# Reading a Nanobody Interface with a Nucleotidyl Transferase Domain

The target is a polymerase nucleotidyl transferase domain-containing protein from Gammaproteobacteria, possibly just one domain of it. Its binding site consists mostly of loops, with short stretches of helix and strand.

Target: MKISDNGLPVVGATARTLGIRSDIDILVISGKVKPNTGGMSVSPPPPYNLPTHRRPAAFGGTGKDPIWKINVVCLSAFQLQYRPDPLQPNKHGFIEPITEMPFEQYQQAIAATLHEWALTGHQK

Starting nanobody: QVQLQESGGGLVQAGGSLRLSCTTSGLTSRIFLLSWFRQAPGEEREFVGAINVGDGITDYADSVKGRFTISRDNAKNTFYLQMNSLKTEDTAVYYCAARAYGPDDYFDKKRYWGQGTQVTVSS

Predicted starting complex, target first:
Amino acid sequence: MKISDNGLPVVGATARTLGIRSDIDILVISGKVKPNTGGMSVSPPPPYNLPTHRRPAAFGGTGKDPIWKINVVCLSAFQLQYRPDPLQPNKHGFIEPITEMPFEQYQQAIAATLHEWALTGHQK
Amino acid sequence: QVQLQESGGGLVQAGGSLRLSCTTSGLTSRIFLLSWFRQAPGEEREFVGAINVGDGITDYADSVKGRFTISRDNAKNTFYLQMNSLKTEDTAVYYCAARAYGPDDYFDKKRYWGQGTQVTVSS
């Protein structure tokens, strides 16, 4: 995620907001998405679990953007959930829909979390 | 990279059964979702079913639920589509697909397609 001039994450095109794209990030079937078929990629702590080019030098990476974090317990209020990646549960997971929903609703749900994200580094 | 190769297509009578295979090769440890699609002449490619590699949970299109089953043989890097109670409307080219992470980046996702195998269901 990129930090904007007002400290909020950059929100791009609706289909690609926060890294979500149709048929690449999550399976879309007849305009709907389901749990367990992908989702917005995130990493559990610590920040070093992010891929090298997605974290700044302060965390041993090559990226230019700051790292944002969200407490996963808030996700249910947005009809979302965190699912650890069964292949790499300690390094990767998904913010995915909690139940079947239209793809546009899922995109809007992710965008609605915007103010729940905090910059990494508020705590040691 | 991931490569996929389908096999097992052919001609079958309505009410019959057929099993398709998809063999995966390359960076197969990076695959997180395996799926089947089909395309009839003049139509768009349609989802048939998928299996999550990590936990084995499956999902199917309504049109095939109860008739088609996806399974895997991890030792052979192969997954299957068992098709039972076939109907003429199941006639299509069937494609397997994989969603996999790129090297060194679990946030970078890619989709790979097989070449397709023809299934023809005669009345």
């Amino acid at each position: 995620m990129k930090i904007s001039d007002n400290g909020l994450p950059v929100v791009g095109a609706t289909a690609r907001t926060l890294g979500i794209r149709s048929d690449i990030d999550i399976l879309v079937i007849s305009g709907k998405v389901k749990p367990n078929t992908g989702g917005m990629s995130v990493s559990p702590p610590p920040p070093y679990n992010l891929p090298t080019h997605r974290r700044p030098a302060a965390f041993g990476g090559t990226g230019k953007d700051p790292i944002w974090k969200i407490n996963v317990v808030c996700l249910s209020a947005f009809q979302l959930q965190y699912r650890p990646d069964p292949l790499q549960p300690n390094k990767h997971g998904f913010i995915e829909p909690i139940t079947e929903m239209p793809f546009e609703q899922y995109q809007q749900a992710i965008a609605a979390t915007l103010h729940e994200w905090a910059l990494t580094g508020h705590q040691k | 990279q991931v490569q996929l190769q389908e096999s097992g297509g052919g001609l079958v009578q309505a009410g019959g059964s057929l099993r398709l295979s998809c063999t995966t090769s390359g960076l197969t440890s990076r695959i997180f979702l395996l799926s089947w699609f089909r395309q009839a002449p003049g139509e768009e490619r349609e989802f048939v079913g998928a299996i999550n590699v990590g936990d084995g949970i499956t999902d199917y299109a309504d049109s095939v639920k109860g008739r088609f089953t996806i399974s895997r043989d991890n030792a052979k890097n192969t997954f299957y589509l068992q098709m039972n109670s076939l109907k003429t409307e199941d006639t299509a080219v069937y494609y397997c697909a994989a969603r996999a992470y790129g090297p060194d980046d679990y946030f970078d996702k890619k989709r790979y397609w097989g070449q397709g195998t023809q299934v023809t269901v005669s009345s």

All structures and binding effects here come from computation, not measurement. Numbering runs sequentially along each chain rather than by an antibody scheme. Swapped residues belong to the binder, and their contact partners to the target. Each round modifies the current lead, the best design so far.

## CDR3 and its neighbouring loops

Problem: Would Tyr101 to Thr with Phe107 to Val, both in CDR3, likely compromise the binder's hold?

Solution: Yes, severely, by prediction. Tyr101 hydrogen-bonds to target Asp85 and His92, while Phe107 nestles among Ser41, Val42, Leu50, Pro51, Arg54 and His92. The variant cannot be placed reliably; the smaller side chains presumably fail to fill these spaces.

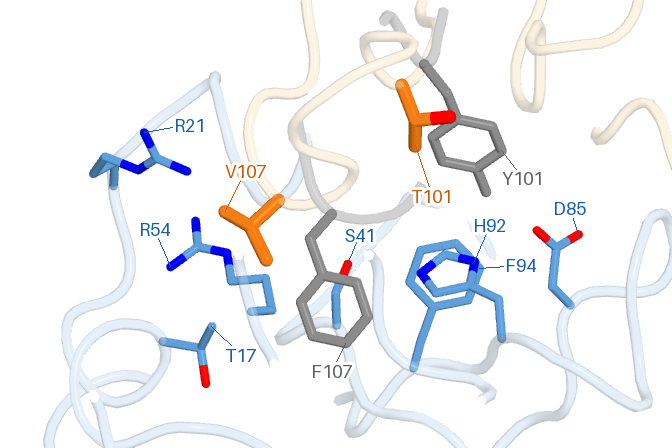
Tyr101 to Thr and Phe107 to Val, old side chains gray and new orange, with target Ser41, Arg54, Asp85 and His92 in blue. The close-ups each come from a single predicted structure, whose polar contacts are dashed; only those that persist from model to model count as bonds in the text.

Problem: Does Asp105 to Tyr with Arg111 to Lys, both in CDR3, make the binder stick better?

Solution: No, predicted binding worsens. Tyr105 still touches target Pro51 and His53 but gives up aspartate's hydrogen bond to His53 and salt bridge to Arg54. Lys111 forms a salt bridge with Asp23, where arginine only packed, apparently without compensating.

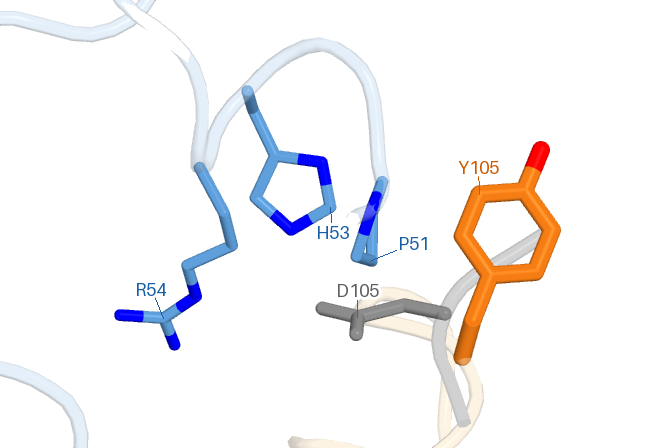
Asp105 to Tyr, with target Pro51, His53 and Arg54.

Problem: Does Asp105 to Glu with Lys109 to Asn, both in CDR3, lose or gain affinity?

Solution: It loses a great deal of predicted affinity, and no dependable binding arrangement emerges. Asparagine cannot reproduce Lys109's salt bridge to target Asp25. Glutamate keeps its charge, but its extra length may fit poorly beside Arg54.

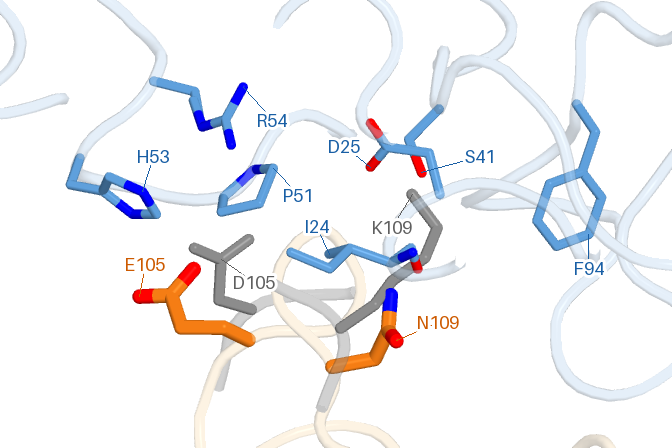
Asp105 to Glu and Lys109 to Asn, with target Asp25, Ser41, His53 and Arg54.

Problem: Is Ile57 to Val in CDR2 with Arg99 to Asn in CDR3 worse at binding than the current lead?

Solution: No, it is predicted to be better and becomes the current lead. Position 57 only grazes target Asn36 either way. Asn99 surrenders arginine's salt bridge to Asp23 and contact with Leu27, but hydrogen-bonds to the backbone of Ile24 as well as Asp23. Backbone bonding may matter more than charge here.

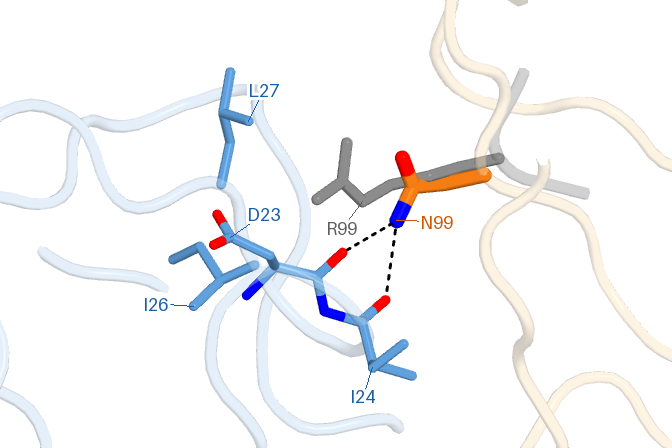
Arg99 to Asn, with target Asp23, Ile24 and Leu27.

## Around the target's His92 and Asp23 loops

Problem: How is binding affected by Phe32 to Tyr in CDR1 with Tyr106 to Phe in CDR3?

Solution: Negatively, in the model. Tyr32 turns glancing contacts into a hydrogen bond to target Ile24's backbone and packing against Phe94. Phe106 keeps His92, adding a backbone bond there and contact with Gln88. However, binder Asn52 and Asp55 lose hydrogen bonds to target Asn36, which may outweigh these gains.

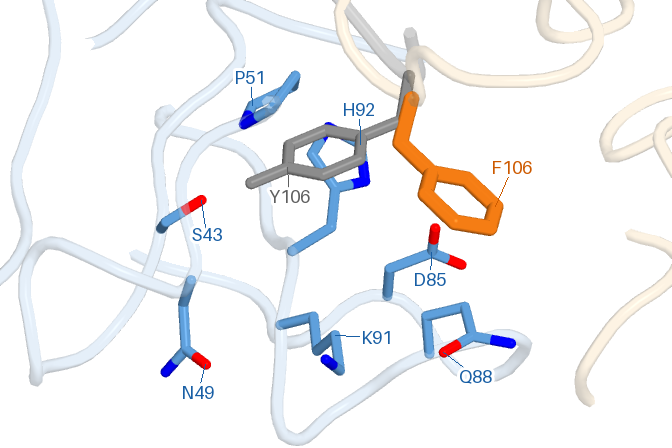
Tyr106 to Phe, with target Gln88 and His92.

Problem: State how Leu34 to Met in CDR1, with Tyr106 to Phe and Arg111 to Tyr in CDR3, alters the interaction.

Solution: The predicted interaction is essentially unaltered, and the current lead stays. Neither residue at 34 makes lasting contact. Phe106 adds target Gln88 to its His92 contact. Tyr111 trades arginine's salt bridge and hydrogen bond with Asp23 for packing against Asp23 and Ile24.

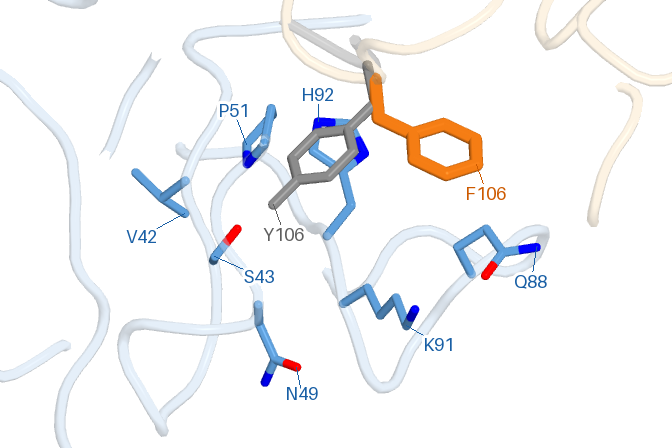
Tyr106 to Phe, with target Pro51, Gln88 and His92.

Problem: Would Ser35 to Gly in CDR1, Asp55 to Ser in CDR2 and Tyr101 to Trp in CDR3 likely compromise the hold?

Solution: Yes, the predicted hold is far weaker. Gly35 loses a faint contact with target Leu27, and Ser55 drops the hydrogen bond to Asn36. Trp101 rests against Leu87 and Gln88, abandoning tyrosine's hydrogen bonds to Asp85 and His92. Bulk seems no substitute for these polar links.

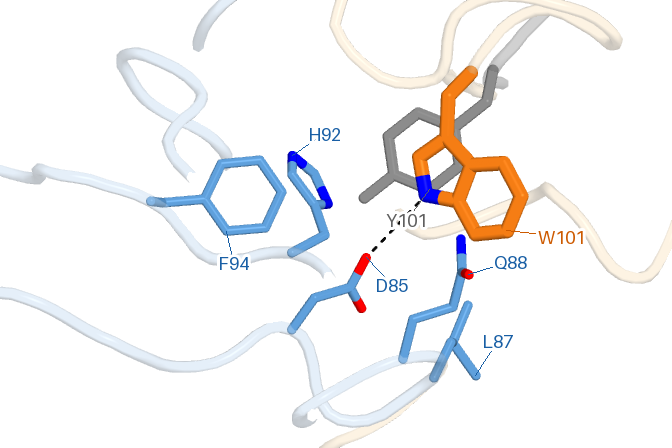
Tyr101 to Trp, with target Asp85, Leu87, Gln88 and His92.

Problem: Do Gly102 to Arg, Tyr106 to Phe and Lys110 to Arg, all in CDR3, make the binder stick better?

Solution: Yes, predicted binding improves, and all three are carried forward. Position 102 makes no lasting contact, and 110 only brushes target Ile24, before and after. Phe106 now lies against Pro51 and Lys91 as well as His92, surfaces suited to a nonpolar ring, while binder Tyr101 gains a hydrogen bond to target Gln88. Given Phe106's mixed results in earlier combinations, it cannot take sole credit.

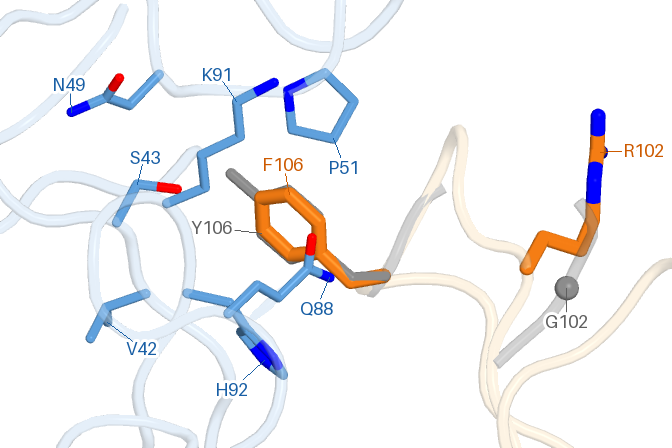
Gly102 to Arg and Tyr106 to Phe, with target Pro51, Lys91 and His92.

Problem: Does Ser29 to Tyr in CDR1 with Arg111 to Tyr in CDR3 lose or gain affinity?

Solution: It gains predicted affinity and becomes the current lead. Position 29 stays clear of the target. Tyr111 gives up the salt bridge to target Asp23 but spreads across Asp23, Ile24 and Leu27, plausibly covering a hydrophobic patch. It did not reach Leu27 in round 6, so context seems to matter.

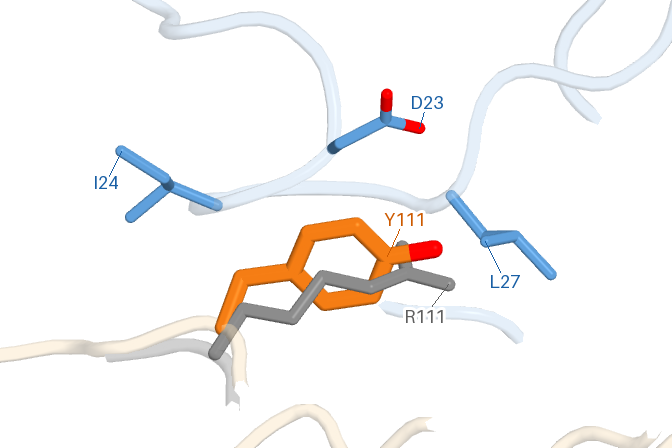
Arg111 to Tyr, with target Asp23, Ile24 and Leu27.

Problem: Is Asp59 to Ser in CDR2 with Tyr101 to Asp in CDR3 worse at binding than the current lead?

Solution: Yes, it is predicted to be worse. Ser59 reduces a salt bridge with target Lys34 to a hydrogen bond. Asp101 loses tyrosine's contacts with Asp85, Gln88 and His92 and puts a negative charge near Asp85, probably causing repulsion.

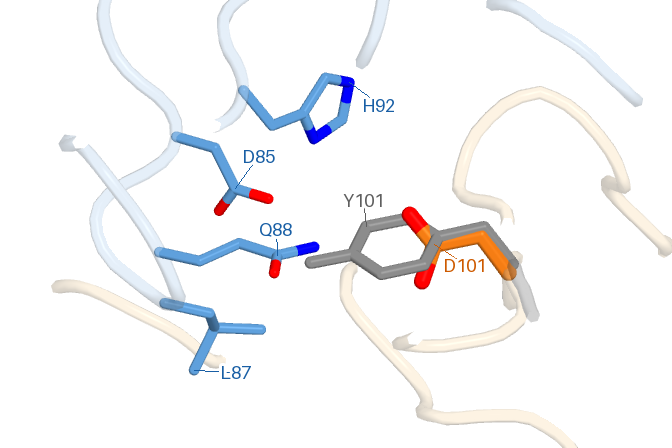
Tyr101 to Asp, with target Asp85, Gln88 and His92.

## The CDR1 edge and the Pro51 patch

Problem: How is binding affected by Phe32 to Ser in CDR1 with Phe106 to Leu in CDR3?

Solution: Very negatively, according to the prediction. Ser32 loses the ring's contact with target Phe94. Leu106 touches Gln88 and His92 but lets go of Pro51, Lys91 and a backbone hydrogen bond to Ser41. Both swaps remove aromatic surface, a likely cost.

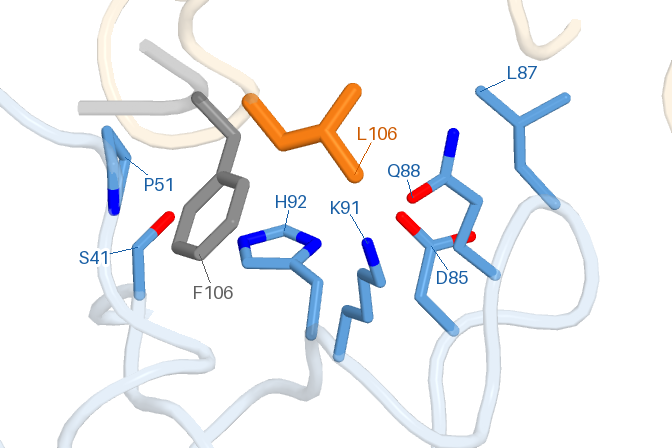
Phe106 to Leu, with target Ser41, Pro51, Gln88, Lys91 and His92.

Problem: State how Arg30 to Tyr in CDR1 with Asn99 to Lys in CDR3 alters the interaction.

Solution: It leaves the modelled interaction about the same, so neither swap is kept. Position 30 shifts from target Leu87 to Gln88. Lys99 keeps the bond to Asp23's backbone, adds one to Ile24's, and touches Ile26 and Leu27. Binder Tyr111 loses its contact with target Ile24, so gains and losses may cancel.

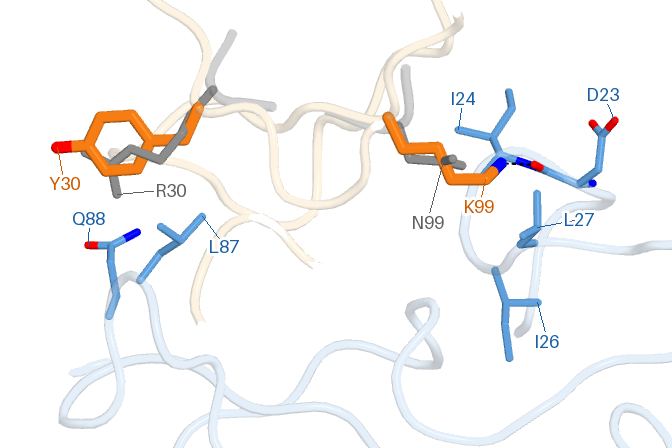
Arg30 to Tyr and Asn99 to Lys, with target Asp23, Ile24, Leu27, Leu87 and Gln88.

Problem: Would Phe106 to Leu with Tyr111 to His, both in CDR3, likely compromise the hold?

Solution: Yes, the hold is expected to weaken. Leu106 again leaves target Pro51 and Lys91. His111 hydrogen-bonds to Asp23's backbone but no longer reaches Leu27, so both positions appear to cover less nonpolar surface.

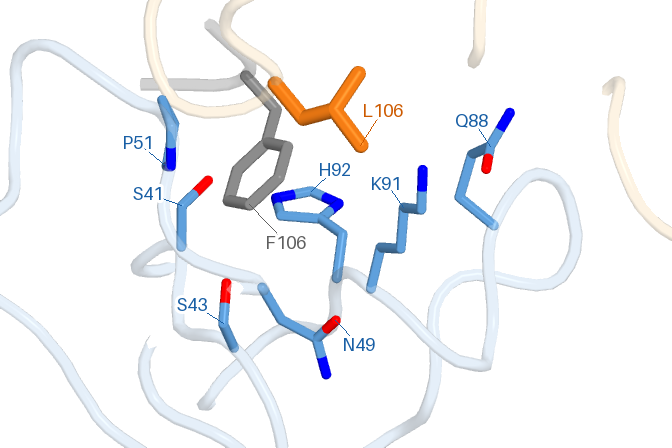
Phe106 to Leu, with target Pro51, Gln88, Lys91 and His92.

Problem: Does Asn52 to Tyr in CDR2 with Phe107 to Trp in CDR3 make the binder stick better?

Solution: No, predicted binding is much worse. Tyr52 touches target Asn36, Arg83 and Pro86 but forfeits asparagine's hydrogen bonds to Asn36, and binder Asp55 loses its own. Trp107 keeps most of phenylalanine's neighbours and adds hydrogen bonds to Arg21 and Ser41, so its contacts do not explain the drop. The disruption at Asn36 might.

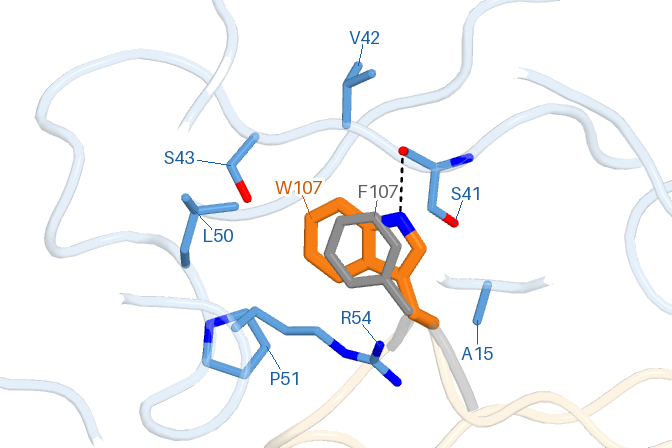
Phe107 to Trp, with target Ser41, Val42, Leu50, Pro51 and Arg54.

Problem: Does Asp105 to Asn with Phe106 to Leu, both in CDR3, lose or gain affinity?

Solution: It loses predicted affinity. Asn105 resembles aspartate in shape and still touches target Pro51, but being neutral it cannot form the salt bridge to Arg54. Leu106 once more misses Pro51 and Lys91. Either loss could be responsible.

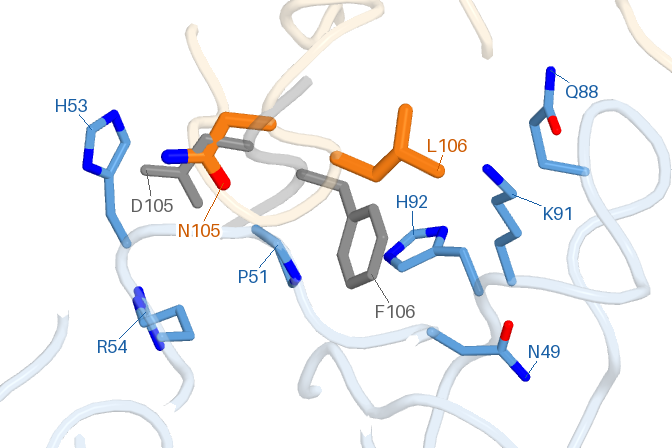
Asp105 to Asn and Phe106 to Leu, with target Pro51, Arg54, Lys91 and His92.

Problem: Is Leu33 to Val in CDR1, with Tyr101 to Gly and Tyr111 to Ile in CDR3, worse at binding than the current lead?

Solution: Yes, far worse by prediction. Val33 falls short of target Leu27 and Thr37, Gly101 has no side chain to engage Asp85, Gln88 or His92, and Ile111 keeps Asp23 and Ile24 but misses Leu27. Shrinking all three probably leaves gaps.

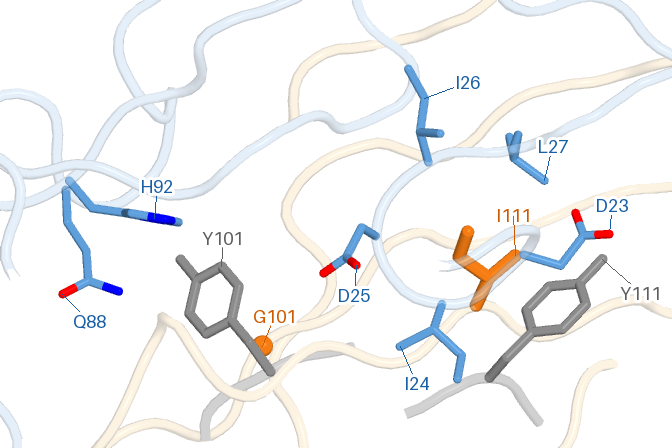
Tyr101 to Gly and Tyr111 to Ile, with target Asp23, Ile24, Leu27, Gln88 and His92.

## What this target wants

The best design comes from round 9 and is predicted to bind far better than the start, with a confidently modelled interface. It carries Ser29 to Tyr, Ile57 to Val, Arg99 to Asn, Gly102 to Arg, Tyr106 to Phe, Lys110 to Arg and Arg111 to Tyr.

Final nanobody: QVQLQESGGGLVQAGGSLRLSCTTSGLTYRIFLLSWFRQAPGEEREFVGAINVGDGVTDYADSVKGRFTISRDNAKNTFYLQMNSLKTEDTAVYYCAANAYRPDDFFDKRYYWGQGTQVTVSS

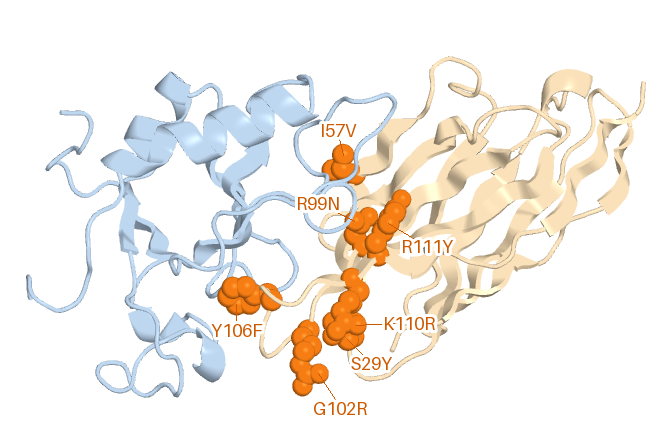
The final complex, target pale blue and binder pale orange, with side chains changed from the start as orange spheres.

Because swaps always come in groups, single-position preferences remain inferences. The predictions favor an aromatic CDR3: Tyr101 hydrogen-bonding to target Asp85 and Gln88, Phe106 against Pro51, Lys91 and His92, Phe107 beside Leu50 and Arg54, and Tyr111 spanning Ile24 and Leu27. Position 99 suits a side chain that bonds to target Asp23's backbone, with no need for a salt bridge.

Around this core, the predictions favor keeping salt bridges from binder Asp105, Lys109 and Asp59 to target Arg54, Asp25 and Lys34, respectively. They also favor hydrogen bonds from binder Asn52 and Asp55 to target Asn36, and hydrophobic support from binder Phe32 and Leu33.

They disfavor shrinking the aromatic residues, enlarging 101 or 107 to tryptophan, replacing Asp105 even conservatively, and placing negative charge beside target Asp85.